# Interface substitutions in a minibinder against a NIPSNAP domain-containing protein

The starting design is an 85-residue minibinder that rests its first two helices and a loop against a NIPSNAP domain-containing protein. All structures and outcomes here are computed predictions, untested by experiment.

Target: MIVDHRVYTIRPTRVADWVALYREKGYPLQERYLGRCLGWYVPVEGRHDQVVHLWAYEDQADRERRRAALYADPDWQAYLAEMKRADLLLTMENRILAPTDFSPVP

Starting design: GEEPSPELMRRLNEAKVVVGELSNELTRSGGEADPDSPEYRSYSAARQRAEFGIETLILDAEEVEDLIRRYEAFSAYLRELVAEQ

Backbone model:
């Protein structure tokens, strides 16, 4: 099992706008194609311009196959085009992690 | 730059799947890539660029061709590591 830990930096003051579009049009497609969403978080303290989300997969090949299937969907491409026009995402970072034997969850 | 064609993007996705498969094979054999190696560093930069560009659609055809080359070079590196196990 692996976990894809993702951190997106959104234009200041625009996190709610990004989240609204993602909630409506992005997340349903990701839920259909990707692995299991472990959590999706907005800031309470610290960097108020960042969102954090985690996805579990069987392994790295499973992640790449599921992501390729998502990206082949025309609805996902239409969502990405809409997000490009909105121009809200400044950066993203991700790490591929594995749970330790003492992790209570992934 | 020119927008990458759908076919070019499919080639990038295929290259990404191949790396994922070889990474699994290396882990199953008890091996791992050296994160300080030139091969890994080039791949790590390409992976970061690809992740951002694919999500934002801010990626041109020349960049995608370069990313594919770097993914394929990393696949070759991983195959050598798997063979050494």
């Amino acid at each position: 099992m692996i976990v894809d830990h993702r951190v997106y930096t959104i234009r200041p003051t625009r996190v709610a706008d990004w989240v609204a579009l993602y909630r409506e049009k992005g997340y349903p497609l990701q839920e259909r194609y990707l692995g299991r969403c472990l959590g999706w978080y907005v800031p309470v303290e610290g960097r108020h311009d960042q969102v954090v989300h985690l996805w579990a997969y069987e392994d790295q090949a499973d992640r790449e196959r599921r992501r390729a299937a998502l990206y082949a969907d025309p609805d996902w491409q239409a969502y990405l085009a809409e997000m490009k026009r909105a121009d809200l995402l400044l950066t993203m970072e991700n790490r591929i992690l594995a749970p330790t034997d003492f992790s209570p969850v992934p | 730059g020119e927008e990458p064609s759908p076919e070019l993007m499919r080639r990038l996705n295929e290259a990404k799947v191949v790396v994922g498969e070889l990474s699994n094979e290396l882990t199953r054999s008890g091996g791992e890539a050296d994160p300080d190696s030139p091969e890994y560093r080039s791949y790590s930069a390409a992976r970061q660029r690809a992740e951002f560009g694919i999500e934002t659609l801010i990626l041109d055809a020349e960049e995608v061709e370069d990313l594919i080359r770097r993914y394929e070079a990393f696949s070759a590196y991983l195959r050598e590591l798997v063979a050494e196990q």

Binder helix 1 runs along target residues D59 to A68. Helix 2 points E51 and E55 toward a cluster of target arginines and lies against the target strand spanning L90 to N94. Substitutions always refer to the binder, and each variant is made from, and compared with, the best design so far.

## K16R and E51K

Binder K16 forms a salt bridge with target E64, while binder E51 pairs with target R6, R63 and R67. The variant's predicted affinity decreases sharply, and no reliable pose emerges. Placing lysine among arginines is the likelier cause, although the substitutions are not separated.

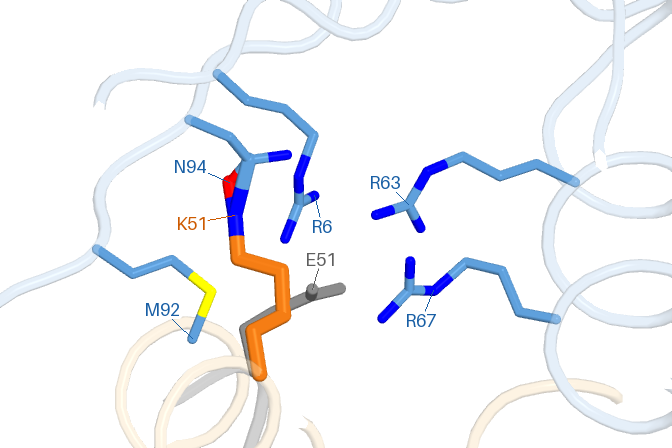
E51K, with the old side chain in gray, the new one in orange, and target R6, R63, R67, M92 and N94 in blue. Only one of the repeated predictions is pictured each time, with dashes for its possible hydrogen bonds; the text goes by what most predictions agree on, which may be fewer bonds.

## R47G

Binder R47 hydrogen-bonds to the side chain and backbone of target N94. For R47G, the prediction is a probable loss in affinity. Glycine makes no lasting contact, and binder E55 loses its hydrogen bond to target Y71. Arginine may help hold helix 2 against the strand.

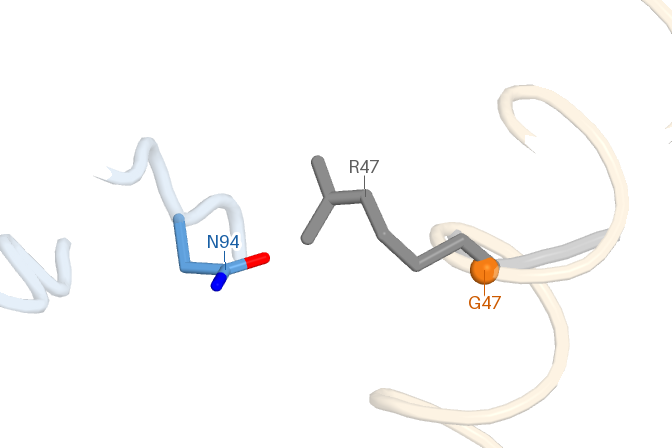
R47G beside target N94.

## V17D and N24H

Binder V17 rests on target E64 and R65, and binder N24 hydrogen-bonds to target D59 and the Q60 backbone. After these substitutions, the binder is expected to show a large loss in affinity. Its placement becomes uncertain. Repulsion between the new aspartate and target E64 is plausible, but histidine could also contribute.

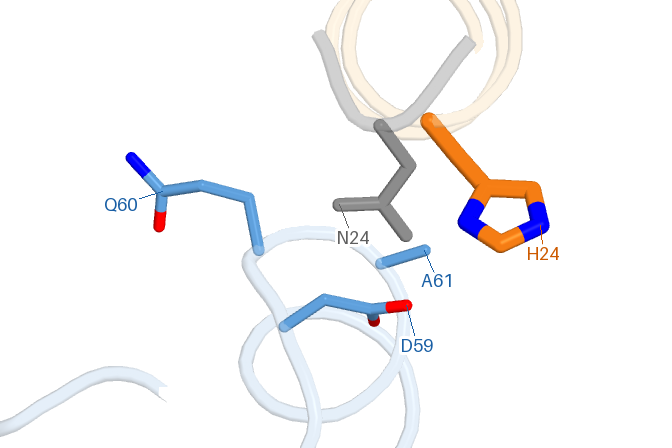
N24H with target D59, Q60 and A61.

## K16D

This substitution reverses the charge that pairs with target E64. With K16D, modelled recognition of the target deteriorates severely. No dependable pose is found, possibly because a short acidic side chain now faces an acidic partner.

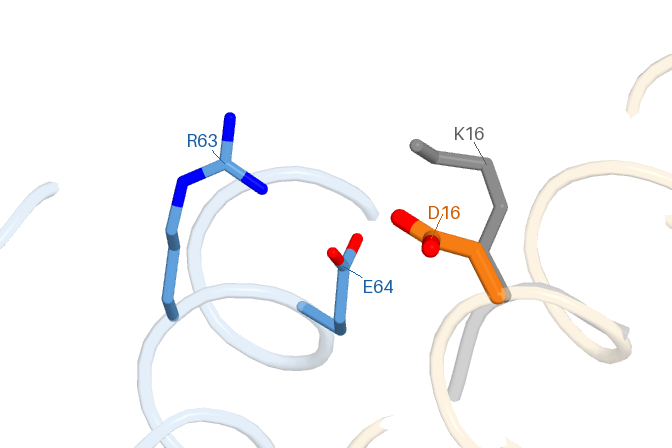
K16D laid onto the earlier design's pose, with target R63 and E64.

## K16N and F52W

Binder K16 pairs with target E64, and binder F52 lies on target T91 and M92. This variant registers a large loss in computed affinity. Asparagine replaces the salt bridge with a hydrogen bond, tryptophan spreads across target L89 to M92, and binder E55 loses its pairing with target R67. The bulkier ring may unsettle helix 2, though either substitution could be responsible.

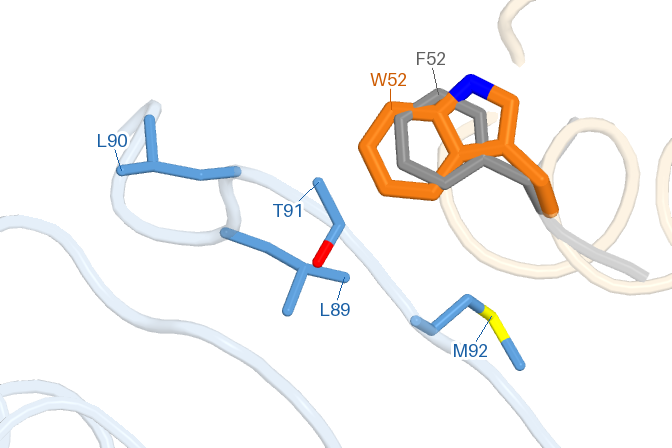
F52W against target L89, L90, T91 and M92.

## V17S and E55N

Binder V17 contacts target E64 and R65, while binder E55 pairs with target R6 and R67 and hydrogen-bonds to target Y8 and Y71. The predicted result is far worse. Serine has no stable partner, and asparagine reaches target Y71 and M92 but forms no salt bridge. Lost packing and lost charge may both matter.

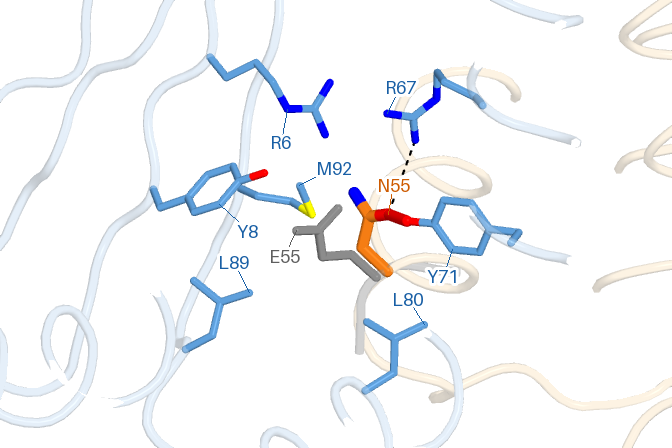
E55N among target R6, Y8, R67, Y71 and M92.

## N13S and V17I

Binder N13 sits against target A68, and binder V17 against target E64 and R65. The variant's predicted affinity increases, making it the best design so far. Serine only grazes target A68, while isoleucine keeps valine's partners. Its extra carbon may fit their aliphatic stems better, but neither substitution is tested alone.

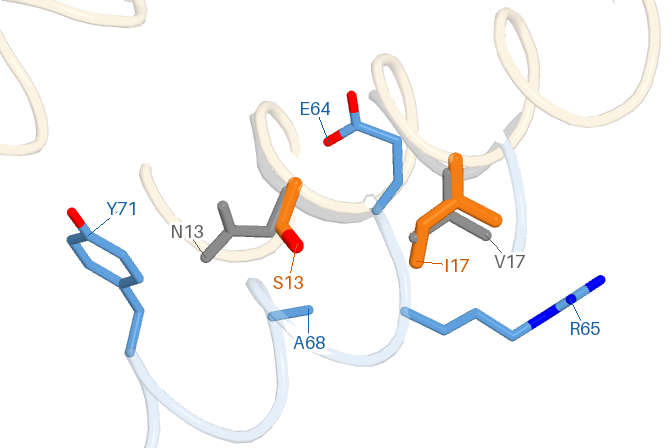
V17I and N13S with target E64, R65, A68 and Y71.

## T27R and T56A

Binder T27 has no persistent target contact, and binder T56 only brushes target K84 and L89. The prediction is a probable gain in affinity, and both substitutions are carried forward. Arginine finds no regular partner and alanine stays marginal. Binder F52 gains packing against target L89, while binder E51 and E55 lose their salt bridges to target R67. These contacts do not clearly explain the gain.

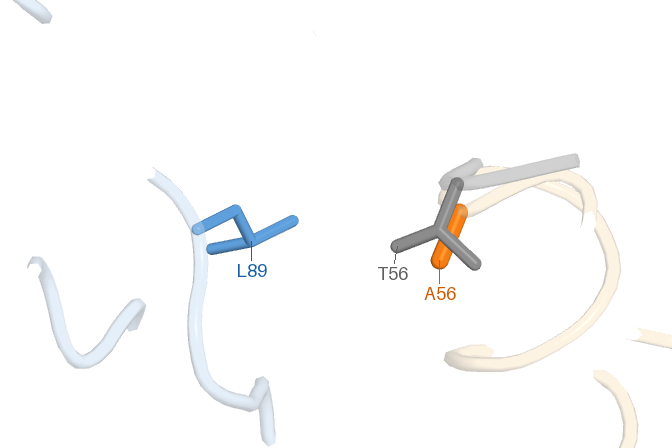
T56A near target L89.

## E51W and L57W

Binder E51 pairs with target R6 and R63, and binder L57, in the loop, nestles against target L80, A81 and K84. After these substitutions, the binder is expected to show a large loss in affinity. Binder W51 turns to target L89 and M92, and binder W57 meets target Q77 and K84. This packing probably cannot replace the salt bridges, and bulk in the loop may add to the cost.

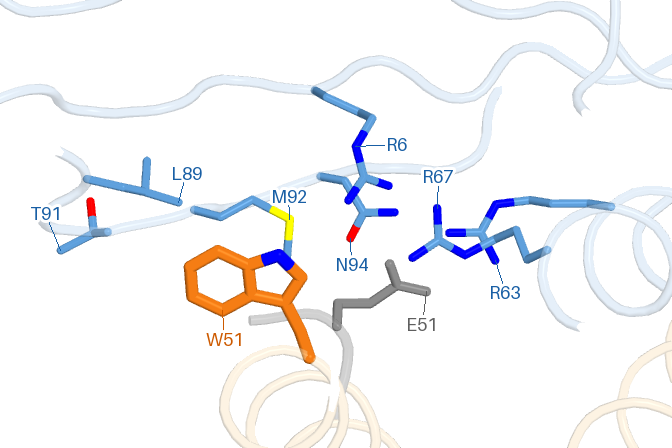
E51W with target R6, R63, L89 and M92.

## E21I and N24Q

Binder E21 forms a salt bridge with target R65, and binder N24 bonds to target D59 and Q60. With both replaced, modelled recognition continues essentially unaltered, and the pair is not kept. Isoleucine makes no sustained contact and glutamine skims target I2. New contacts, from binder S13 to target E64 and binder I17 to target A61, may compensate.

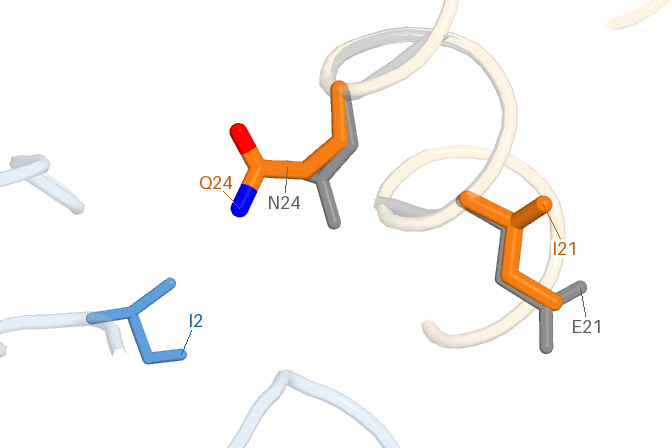
N24Q and E21I with target I2, the old binder laid onto the new pose.

## K16N and F52N

Binder K16 pairs with target E64, and binder F52 now covers target L89 to M92. This variant shows a steep drop in computed affinity. Binder N16 hydrogen-bonds to target E64, and binder N52 to target T91 and the M92 backbone. Polar bonds may be a poor exchange for the ring's hydrophobic coverage, though K16N could share the cost.

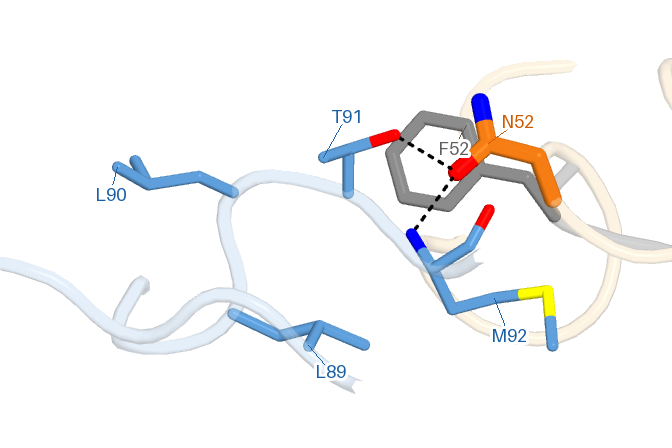
F52N against target L89, L90, T91 and M92.

## R47T and E55V

Binder R47 bonds to target N94, and binder E55 engages target R6 and Y8. The predicted result is worse. Threonine makes no lasting contact, and valine only lightly meets target Y8, Y71, L80 and L89. Both side chains are shorter and uncharged, so the loss of polar bonds at either site could account for the decline.

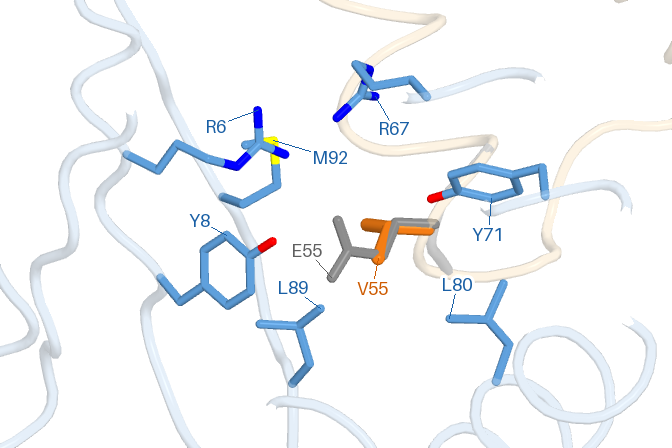
E55V among target R6, Y8, Y71, L80 and L89.

## N24I

Binder N24 hydrogen-bonds to target D59 and the Q60 backbone. The N24I variant's predicted affinity decreases. Isoleucine leaves the target unengaged, and binder K16 and E21 lose their salt bridges. Helix 1 may shift, but the glutamine-bearing variant tolerates similar changes, so the contacts explain this only partly.

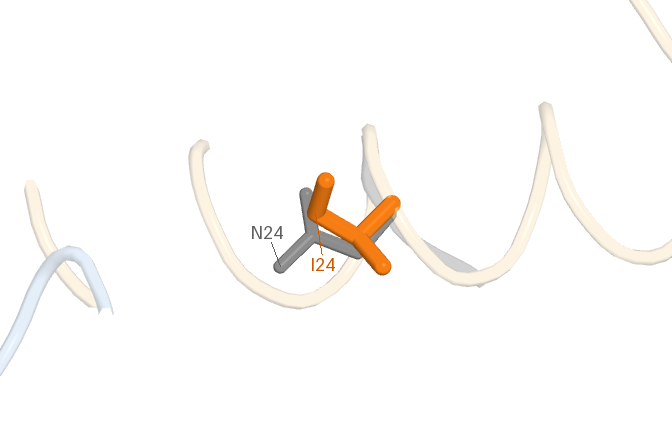
N24I, with the old binder laid onto the new pose and no target residue near enough to draw.

## E21M and A56R

Binder E21 pairs with target R65, while binder A56 just reaches target K84. The prediction is a probable loss in affinity. Methionine only grazes target A61 and R65. Arginine pairs with target D87 and contacts target L89, against which binder F52 no longer packs. Competition with the ring may offset the new bonds, though its effect is not isolated.

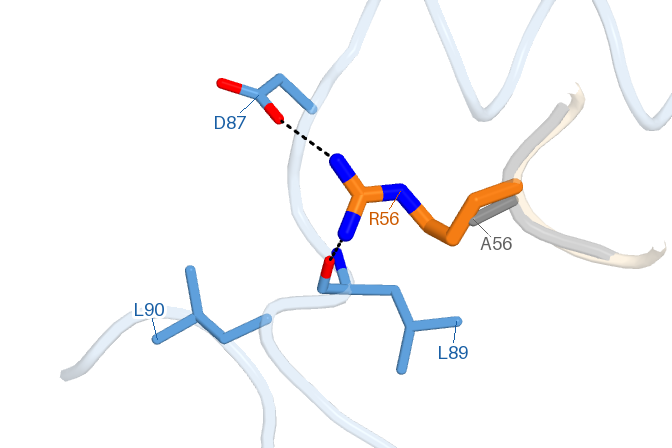
A56R with target D87, L89 and L90.

## S13K

Binder S13 makes only glancing contact with target A68. After S13K, the binder is expected to show a large loss in affinity. Lysine sits loosely by target E64, A68 and Y71, while binder E21 and N24 lose their bonds to target R65 and D59, respectively. A charged side chain may suit this partly nonpolar patch poorly and displace helix 1.

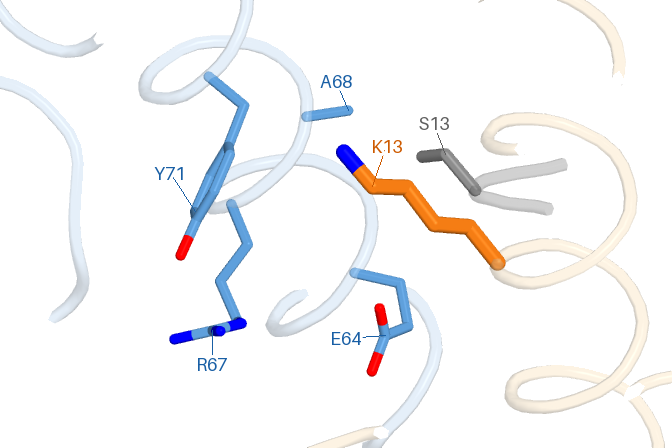
S13K near target E64, R67, A68 and Y71.

## S13F

The same serine, at the edge of target A68, becomes phenylalanine. With S13F, modelled recognition improves, and the variant becomes the best design so far. The ring settles against target A68 and Y71, binder M9 also reaches that tyrosine, and binder E55 regains its salt bridge to target R67. Covering nonpolar surface is the likely benefit.

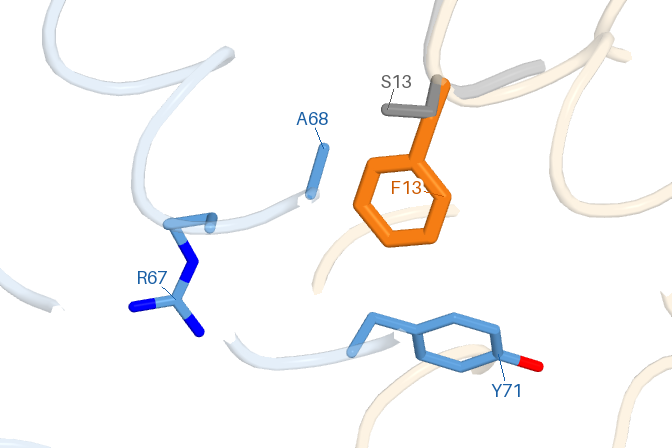
S13F near target R67, A68 and Y71.

## M9V and F13L

Binder M9 leans on target Y71, and binder F13 on target A68 and Y71. This variant shows no real change in computed affinity and is not retained. Valine and leucine keep the same partners, suggesting that hydrophobic contact matters more here than an aromatic ring.

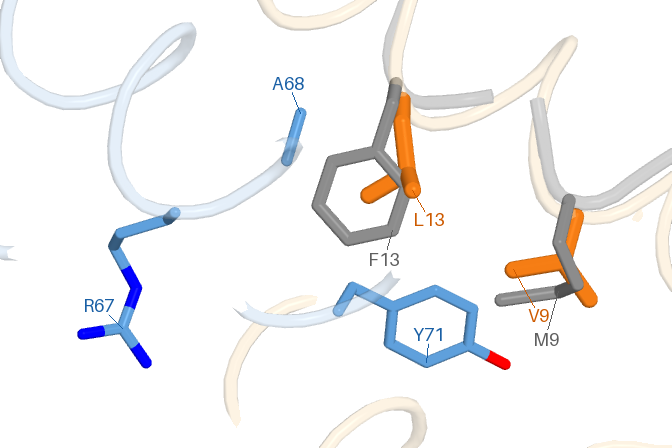
F13L and M9V with target R67, A68 and Y71.

## K16M

Binder K16 pairs with target E64 but also lies near the positively charged target R63. The predicted result is about the same, so lysine stays. Methionine still rests against target E64. The salt bridge therefore seems dispensable when a long side chain remains, perhaps because repulsion is also relieved.

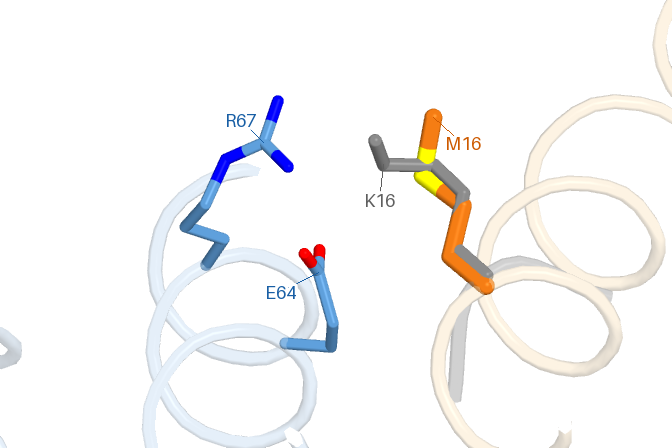
K16M with target E64 and R67.

## E51W and L57P

Binder E51 pairs with target R6 and R63, while binder L57 contacts target L80 and A81 and makes a backbone hydrogen bond to target K84. The variant's predicted affinity decreases sharply. Tryptophan lies against target R6 and M92 to N94 without salt bridges, and proline meets target L80 and K84 without the backbone bond. Either loss could contribute.

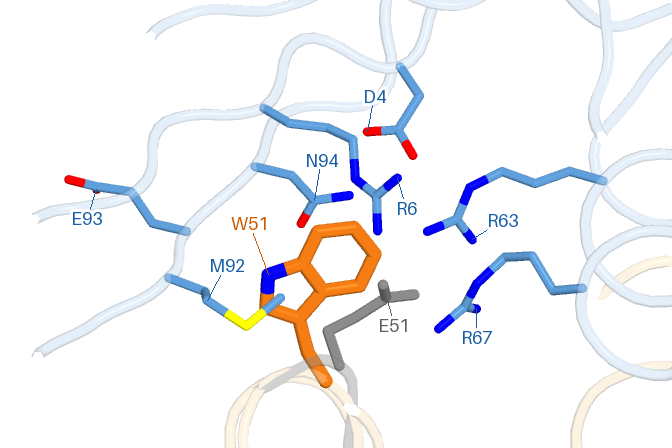
E51W with target R6, R63, M92, E93 and N94.

## The design carrying N13F, V17I, T27R and T56A

The best design overall is the S13F variant, which is predicted to bind far better than the starting design.

Final sequence: GEEPSPELMRRLFEAKIVVGELSNELRRSGGEADPDSPEYRSYSAARQRAEFGIEALILDAEEVEDLIRRYEAFSAYLRELVAEQ

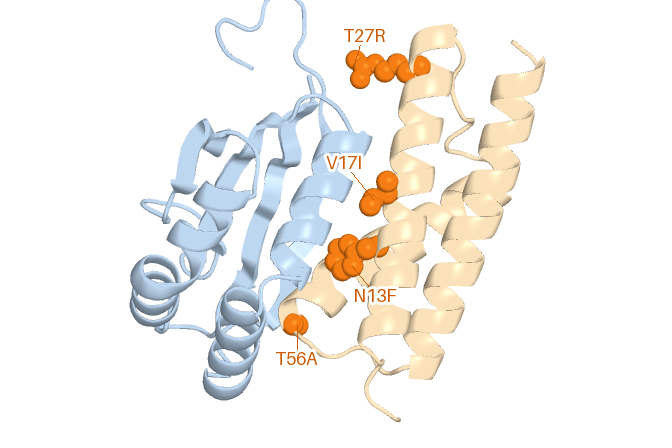
The final complex, with the target in pale blue, the binder in pale orange and side chains that differ from the start as orange spheres.

On binder helix 1, the predictions favor a hydrophobic residue at position 13, phenylalanine or leucine, covering target A68 and Y71 alongside a nonpolar residue at 9. They favor a long side chain at 16, lysine or methionine, and an aliphatic one at 17, both against target E64. Asparagine at 24 suits target D59, and glutamine appears tolerable.

On helix 2, they favor arginine at 47 for target N94, glutamates at 51 and 55 for the target's arginine cluster, and phenylalanine at 52 over the strand, followed by a small residue at 56 and leucine at loop position 57. Apart from position 47, these preferences rest on paired substitutions and are less certain.

The clearest things to avoid are lysine at binder position 13 and aspartate at 16, followed by isoleucine at 24 and glycine at 47. Every variant that replaces binder E51, F52, E55 or L57 is also predicted to bind less well.